Scientist: The target is the putative N-acetyltransferase YycN, from the Terrabacteria group: MVILEPMTEVDFQNYLEPAIAEYAQENITNGAWTEETALERARKQYTELLPQGRATPSHFLFTIVEASQQQKVGILWFALEEKQGQSTAFVYDVSIEERYQRHGYGSQAFREMEKKIQELGISKISLHVFGQNHAAQQMYKKLGYVATSMVMSKVLDHE
The starting design is a 64-residue minibinder: MLRIVQLNKNLFVLFLKIKDKKGNTKYRAVWVEYDEDGGPIIKSHSPALTEKEKEELIKKLESQ

Here is the predicted structure of the unmutated complex.
């Protein structure tokens, strides 16, 4: 069983630089960004999303804690937004540390988040997942998420 | 864009636009607090409000 604890400032600072680096790498991997520009692009996007850090209004950043051992196992970040005249939630990041993966903690954290969001009367949660992140895609399918659009690419051979 | 009322440097209220069971537009006020040790934390939320009730609450909060 996991609980969602709001991040402390220390937790946030420890989260931020590795998260930016990982986001940059995922965009290099999917071909969207070059190695020369990826890190700066990622930092810029994070700065634009969180201009006041973890105190940015409508953004909620959590440490995922396994309750029996009080073990920090991951993070979860969502924001409340307005789209098409309705308040919705968008999940910006979820990650479980490698040594704690395959214990269901990601799914448990999502179910806890969904309860919180549903209690507020919000009926829609959206997210983005990279095409190469097959584990996350499988978890989201099990939780009942469906793809609403996809961008697909092929690198053509020369010969 | 969400309507936000800042009450002090550590406390604000979000106004969410939601639907009730019949599909009518309603609003939910959400009190959110944070400090140096943690947050933001949802402290409480209102019942579903009409637009008139939401506007009355905003005026009350802003007059304090």
């Amino acid at each position: 069983m996991v609980i969602l604890e709001p991040m402390t400032e220390v937790d946030f600072q420890n989260y931020l630089e590795p998260a930016i680096a990982e986001y940059a790498q995922e965009n290099i991997t999917n071909g969207a960004w070059t190695e020369e520009t990826a890190l700066e692009r990622a930092r810029k996007q994070y700065t634009e999303l969180l201009p006041q850090g973890r105190a940015t209004p409508s953004h909620f950043l959590f440490t995922i804690v396994e309750a029996s051992q009080q073990q920090k196992v991951g993070i979860l970040w969502f924001a409340l937004e307005e789209k098409q005249g309705q308040s919705t939630a968008f999940v910006y990041d979820v990650s479980i540390e490698e040594r704690y993966q395959r214990h269901g903690y990601g799914s448990q954290a999502f179910r806890e988040m969904e309860k919180k969001i549903q209690e507020l009367g919000i009926s829609k949660i959206s997210l983005h997942v990279f095409g190469q992140n097959h584990a996350a895609q499988q978890m989201y399918k099990k939780l009942g998420y469906v793809a609403t659009s996809m961008v697909m690419s092929k690198v053509l051979d020369h010969e | 864009m969400l309507r936000i009322v800042q009450l002090n440097k550590n406390l604000f209220v979000l106004f969410l636009k939601i639907k009730d069971k019949k599909g009518n537009t309603k609003y939910r006020a959400v009190w959110v607090e944070y400090d140096e040790d943690g947050g933001p934390i949802i402290k409480s939320h209102s019942p579903a409000l009409t637009e008139k009730e939401k506007e009355e609450l905003i005026k009350k909060l802003e007059s304090q």
Where do they meet?

Colleague: Mostly along the binder's strands, which cover the target's Phe60, Leu80, Leu120 and Ile122, its Arg54–Ser58 loop and the stretch around Ser87. All structures and binding outcomes here are computed, not measured.

Scientist: The first trial is G39A. The binder's Gly39 only grazes the target's Pro6, Met7 and Arg54.

Colleague: The modelled interface deteriorates. No reliable pose emerges, so there are no contacts to explain why.

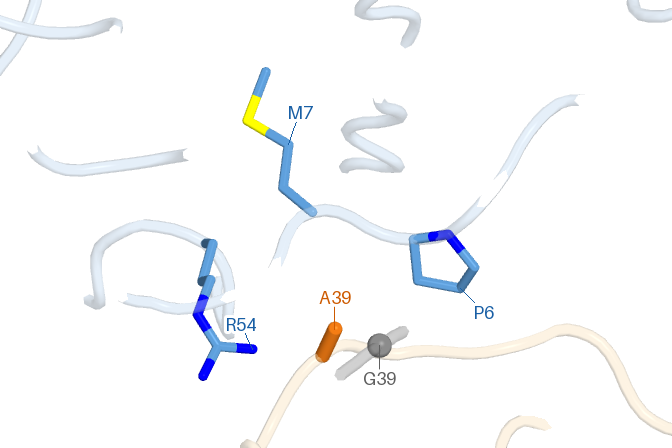
G39A near the target's Pro6, Met7 and Arg54, with the old side chain gray, the new one orange and target residues blue. The close-ups each come from a single predicted structure, whose polar contacts are dashed; some don't hold up in repeat predictions, and the text doesn't count them.

Scientist: What about I42Y? The binder's Ile42 rests against the target's Phe60.

Colleague: It ranks lower, again with an uncertain pose. Tyrosine may be too bulky for this spot.

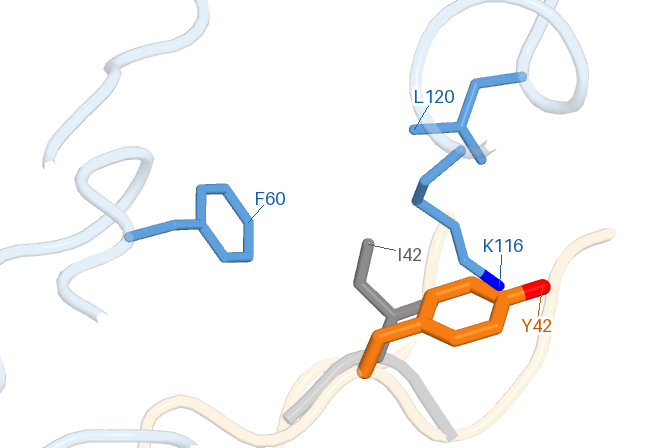
I42Y with the target's Phe60, Lys116 and Leu120.

Scientist: L16Q changes a binder leucine nestled among the target's Leu80, Ser87, Leu120 and Ile122.

Colleague: That comes out far behind in the prediction, without a dependable pose. A polar amide probably suits this greasy patch poorly.

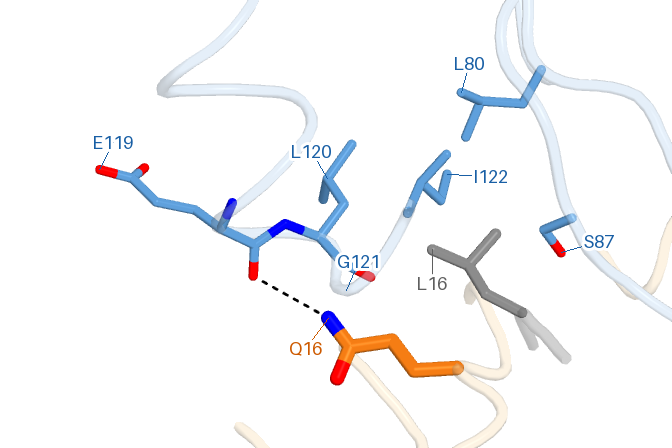
L16Q with the target's Leu80, Ser87, Leu120 and Ile122.

Scientist: And P40N, where the binder's proline lies against the target's Phe60?

Colleague: The modelled interface improves, making this the running best. Asn40 keeps Phe60, touches the target's Ala55 and hydrogen-bonds to the backbone of Arg54, Thr56 and His59. Its amide likely satisfies backbone groups that proline cannot, outweighing the binder's lost Asp35 bond to Arg54.

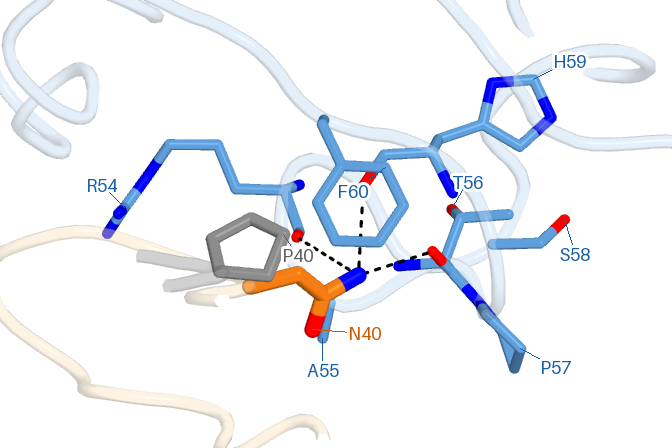
P40N with the target's Arg54 through Phe60.

Scientist: L16F puts a ring where the binder's leucine meets the target's Leu80, Ser87, Leu120 and Ile122.

Colleague: It is expected to hurt badly. Phe16 loses Leu80, and the binder's Lys17 loses its backbone pairing with Ser87. The ring may push the strands apart, so hydrophobicity alone seems insufficient.

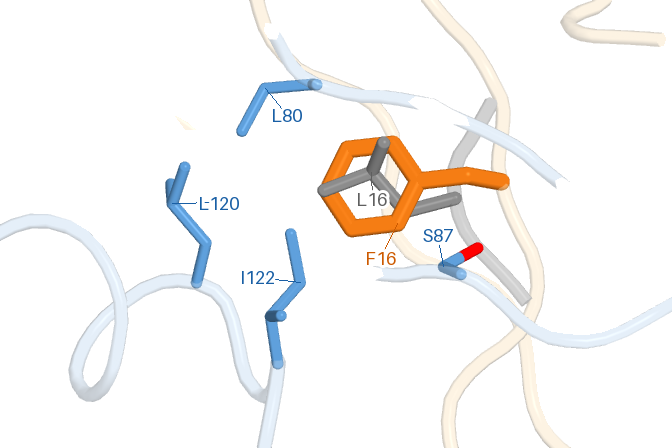
L16F with the target's Leu80, Ser87, Leu120 and Ile122.

Scientist: How does Y34R fare? The binder's Tyr34 leans on the target's Arg54 and Ala55.

Colleague: It ranks higher and is carried forward. Arg34 keeps only Ala55, and the binder's Asn40 releases Arg54. However, the binder's Gly38 and Gly39 gain backbone hydrogen bonds to the target's Arg54 and Met7, respectively. Removing the ring may let that segment settle.

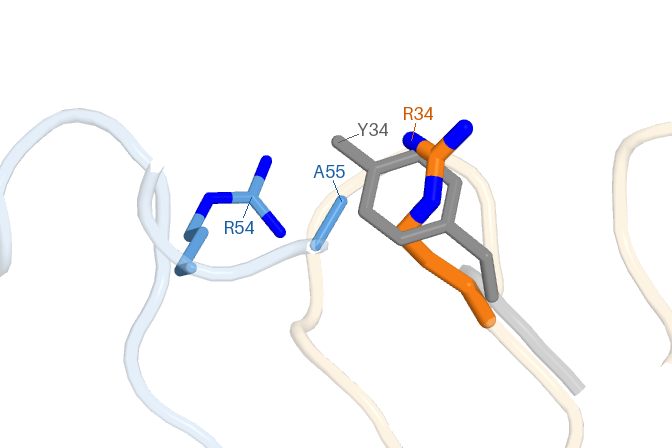
Y34R with the target's Arg54 and Ala55.

Scientist: I42S alters the binder's isoleucine against the target's Phe60.

Colleague: The modelled interface deteriorates sharply. Ser42 hardly reaches Phe60, and the binder's Val30 loses the target's Leu120. Taken with tyrosine, this suggests a need for a medium-sized nonpolar side chain.

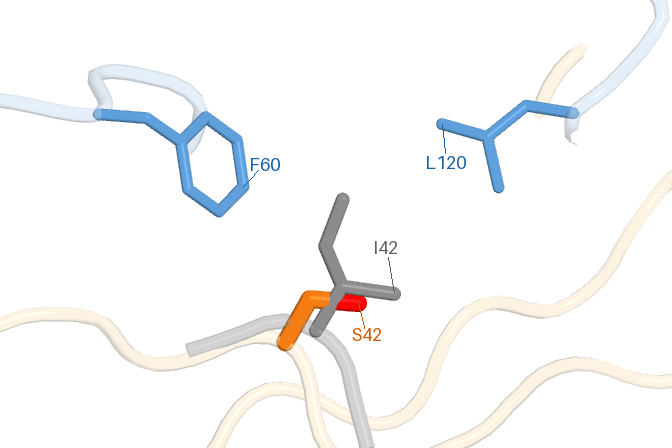
I42S with the target's Phe60 and Leu120.

Scientist: Next is M1S/F12Y/K17R/H45Y. The binder's Met1 brushes the target's Glu82, Phe12 touches Pro57, Lys17 contacts Gly85 and pairs with Ser87's backbone, and His45 meets Leu120.

Colleague: The set comes out ahead in the prediction and becomes the running best. Tyr12 adds a hydrogen bond to the target's Ser58 backbone. Arg17 adds a salt bridge to Glu82 and a bond to Gly85's backbone. Ser1 and Tyr45 keep their predecessors' partners. The binder's Asn40 regains Arg54, while the bonds just gained by Gly38 and Gly39 disappear. The added polar contacts plausibly help, but no single mutation can take the credit.

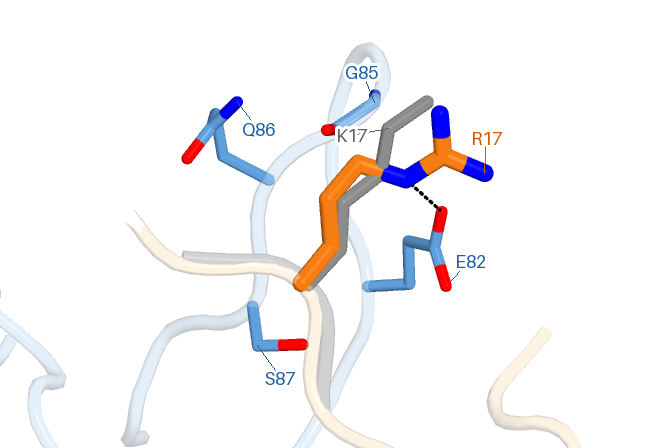
K17R with the target's Glu82, Gly85, Gln86 and Ser87.

Scientist: What of L2I? The binder's Leu2 touches the target's Leu80, Glu81 and Glu82.

Colleague: It ranks about level, so Leu2 stays. Ile2 retains Leu80 and Glu81, suggesting that the Glu82 contact matters little.

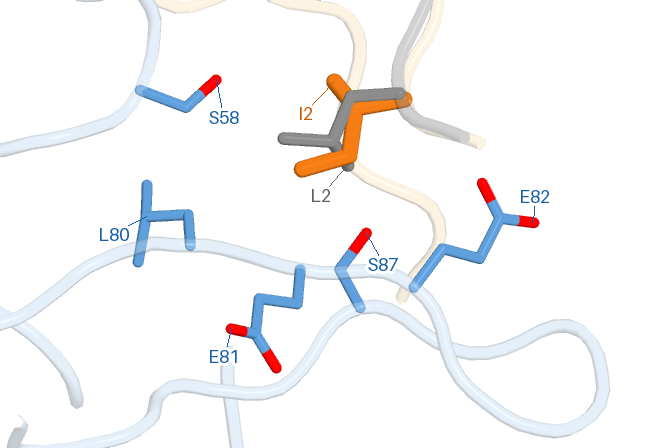
L2I with the target's Leu80, Glu81 and Glu82.

Scientist: Consider Y12L/R17Y/D35W/Y45K. The binder's Tyr12 bonds to the target's Ser58, Arg17 and Asp35 form salt bridges with Glu82 and Arg54, and Tyr45 touches Leu120.

Colleague: Together they are computed to be strongly unfavorable. The Ser58 bond and both bridges vanish, and Lys45 trades Leu120 for the target's Glu119 backbone. The combined polar losses may be responsible, though the mutations cannot be separated.

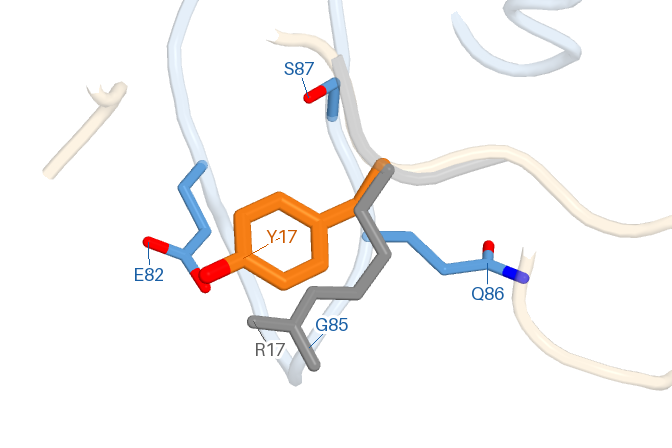
R17Y with the target's Glu82, Gly85, Gln86 and Ser87.

Scientist: E53Q lies in the binder's helix, where Glu53 has no lasting target contact.

Colleague: The modelled interface is essentially unchanged, and the mutation is not kept. Gln53 also stays clear of the target, which probably explains it.

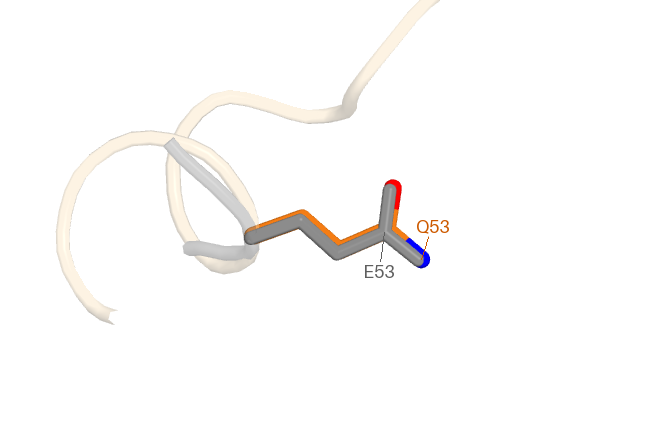
E53Q, with no target residue close enough to draw.

Scientist: And R34L? The binder's Arg34 now hydrogen-bonds to the target's Ala55 backbone.

Colleague: The prediction is roughly a tie, so Arg34 remains. Leu34 rests against Ala55, and the binder's Arg17 loses its bridge to the target's Glu82. Neither that bridge nor a charge at position 34 appears essential.

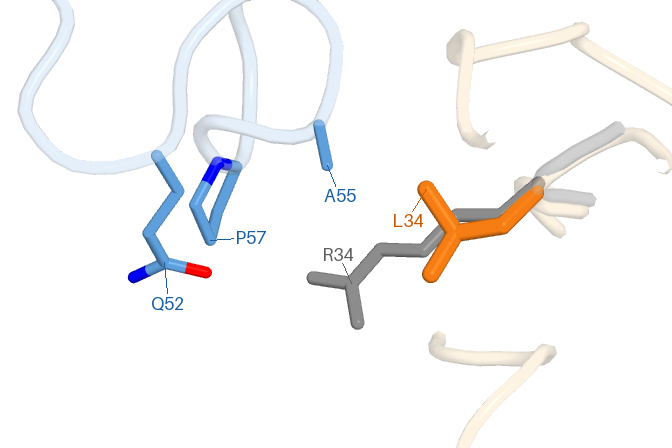
R34L with the target's Gln52, Ala55 and Pro57.

Scientist: Then I18E/K19E/V32T/D35N. The binder's Ile18, Lys19 and Val32 touch the target's Gly121, Gln86 and Phe60, respectively, and Asp35 bridges to Arg54.

Colleague: This combination is expected to hurt. Glu18 scarcely meets Gly121, Glu19 makes a backbone hydrogen bond with Gln86, and Thr32 keeps Phe60. Asn35 swaps its salt bridge for a backbone bond, and the binder's Arg17 bridge goes too. Weaker packing and charge pairing may share the blame.

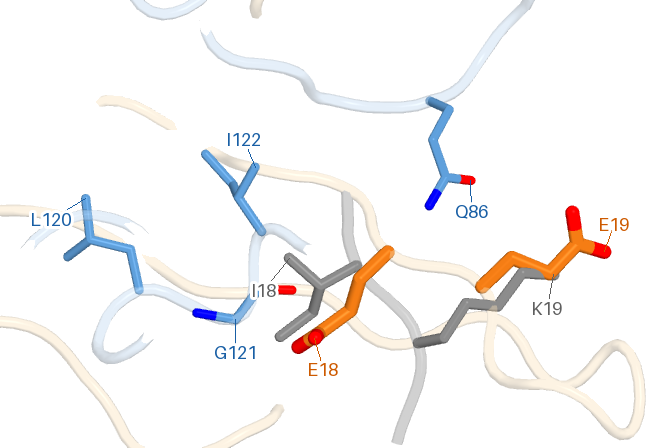
I18E/K19E with the target's Gln86, Leu120, Gly121 and Ile122.

Scientist: What happens with L11I/L16I/R17K/N40P? The binder's Leu11 has no steady partner, Leu16 occupies the target's Leu80 patch, Arg17 engages Glu82 and Gly85, and Asn40 bonds to the Arg54, Thr56 and His59 backbone.

Colleague: It ranks far lower. Ile11 remains out of contact, Ile16 misses Leu80, Lys17 keeps the bridge but loses the Gly85 bond, and Pro40 forfeits asparagine's hydrogen bonds. Earlier single mutations make positions 16 and 40 the likeliest causes.

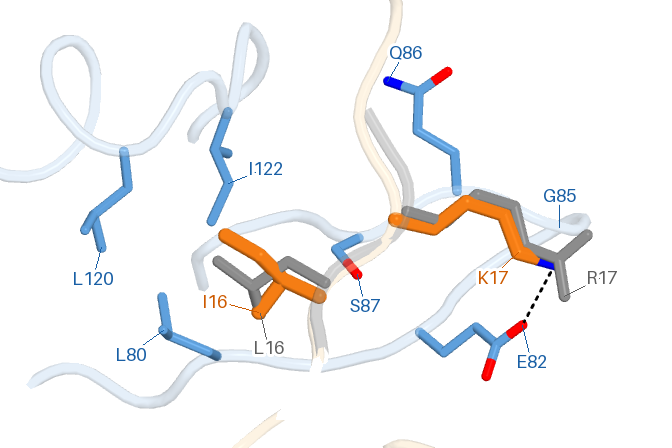
R17K/L16I with the target's Leu80, Glu82, Ser87, Leu120 and Ile122.

Scientist: Take L2I/Y12F/L14M/G39A. The binder's Leu2 touches the target's Leu80 through Glu82, Tyr12 and Leu14 meet Ser58, and Gly39 skims Arg54.

Colleague: The prediction shows no real change, and the running best stands. Ile2 loses Glu82 and Phe12 loses the Ser58 bond, while Met14 reaches the target's Phe60 and Ala39 pairs with Met7's backbone. Gains may offset losses, and alanine at 39 appears tolerable in this setting.

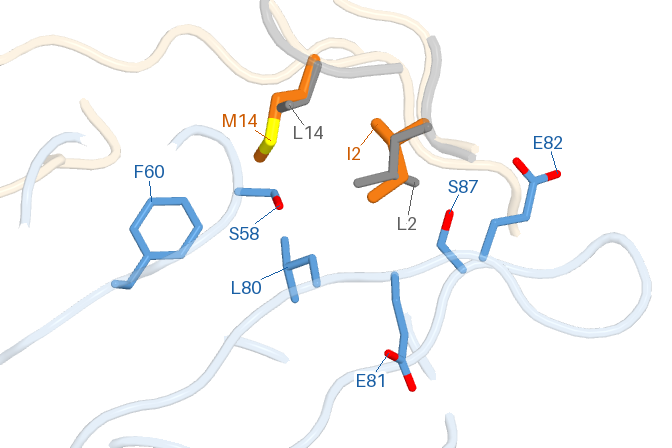
L2I/L14M with the target's Ser58, Phe60, Leu80, Glu81 and Glu82.

Scientist: L16Q returns on the current running best, where the binder's leucine still contacts the target's Leu80, Ser87, Leu120 and Ile122.

Colleague: It is computed to be very unfavorable. Gln16 loses Leu80 and Leu120, and the binder's Arg17 bridge to Glu82 breaks. The contacts gained elsewhere apparently cannot replace this hydrophobic fit.

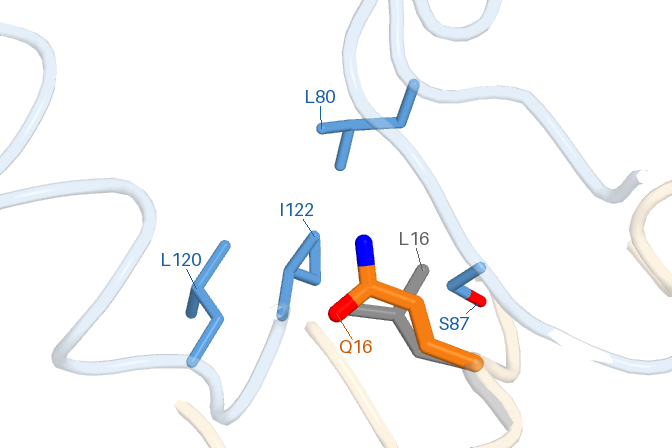
L16Q with the target's Leu80, Ser87, Leu120 and Ile122.

Scientist: Which design is best overall?

Colleague: The one carrying M1S/F12Y/K17R/Y34R/P40N/H45Y, which ranks far above the start and has a confidently predicted interface: SLRIVQLNKNLYVLFLRIKDKKGNTKYRAVWVERDEDGGNIIKSYSPALTEKEKEELIKKLESQ

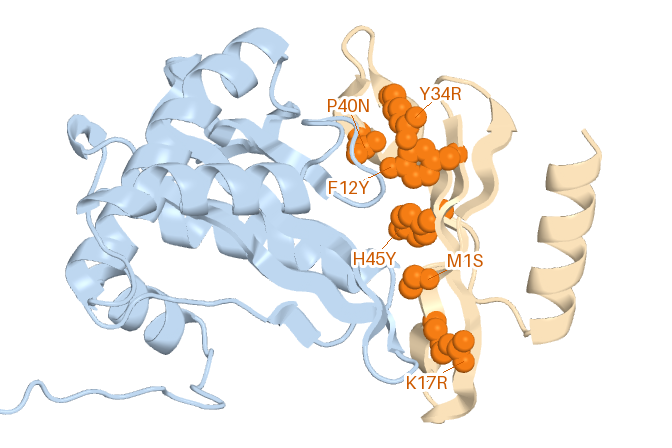
The final complex, with the target pale blue, the binder pale orange and the changed side chains as orange spheres.

Scientist: So what does this target want from a binder?

Colleague: The predictions favor leucine at binder position 16 against the target's Leu80, Leu120 and Ile122, isoleucine at 42 against Phe60, and asparagine at 40 to hydrogen-bond with the backbone around Arg54 to His59. They also favor preserving position 17's backbone pairing with the target's Ser87. Tyr12, Arg17 and Asp35 supply polar contacts, though their individual worth is unresolved. Binder position 34 does better with arginine than tyrosine and accepts leucine, while 2 and 53 tolerate conservative swaps. The predictions argue against proline at 40, and against polar or aromatic replacements at 16 and 42.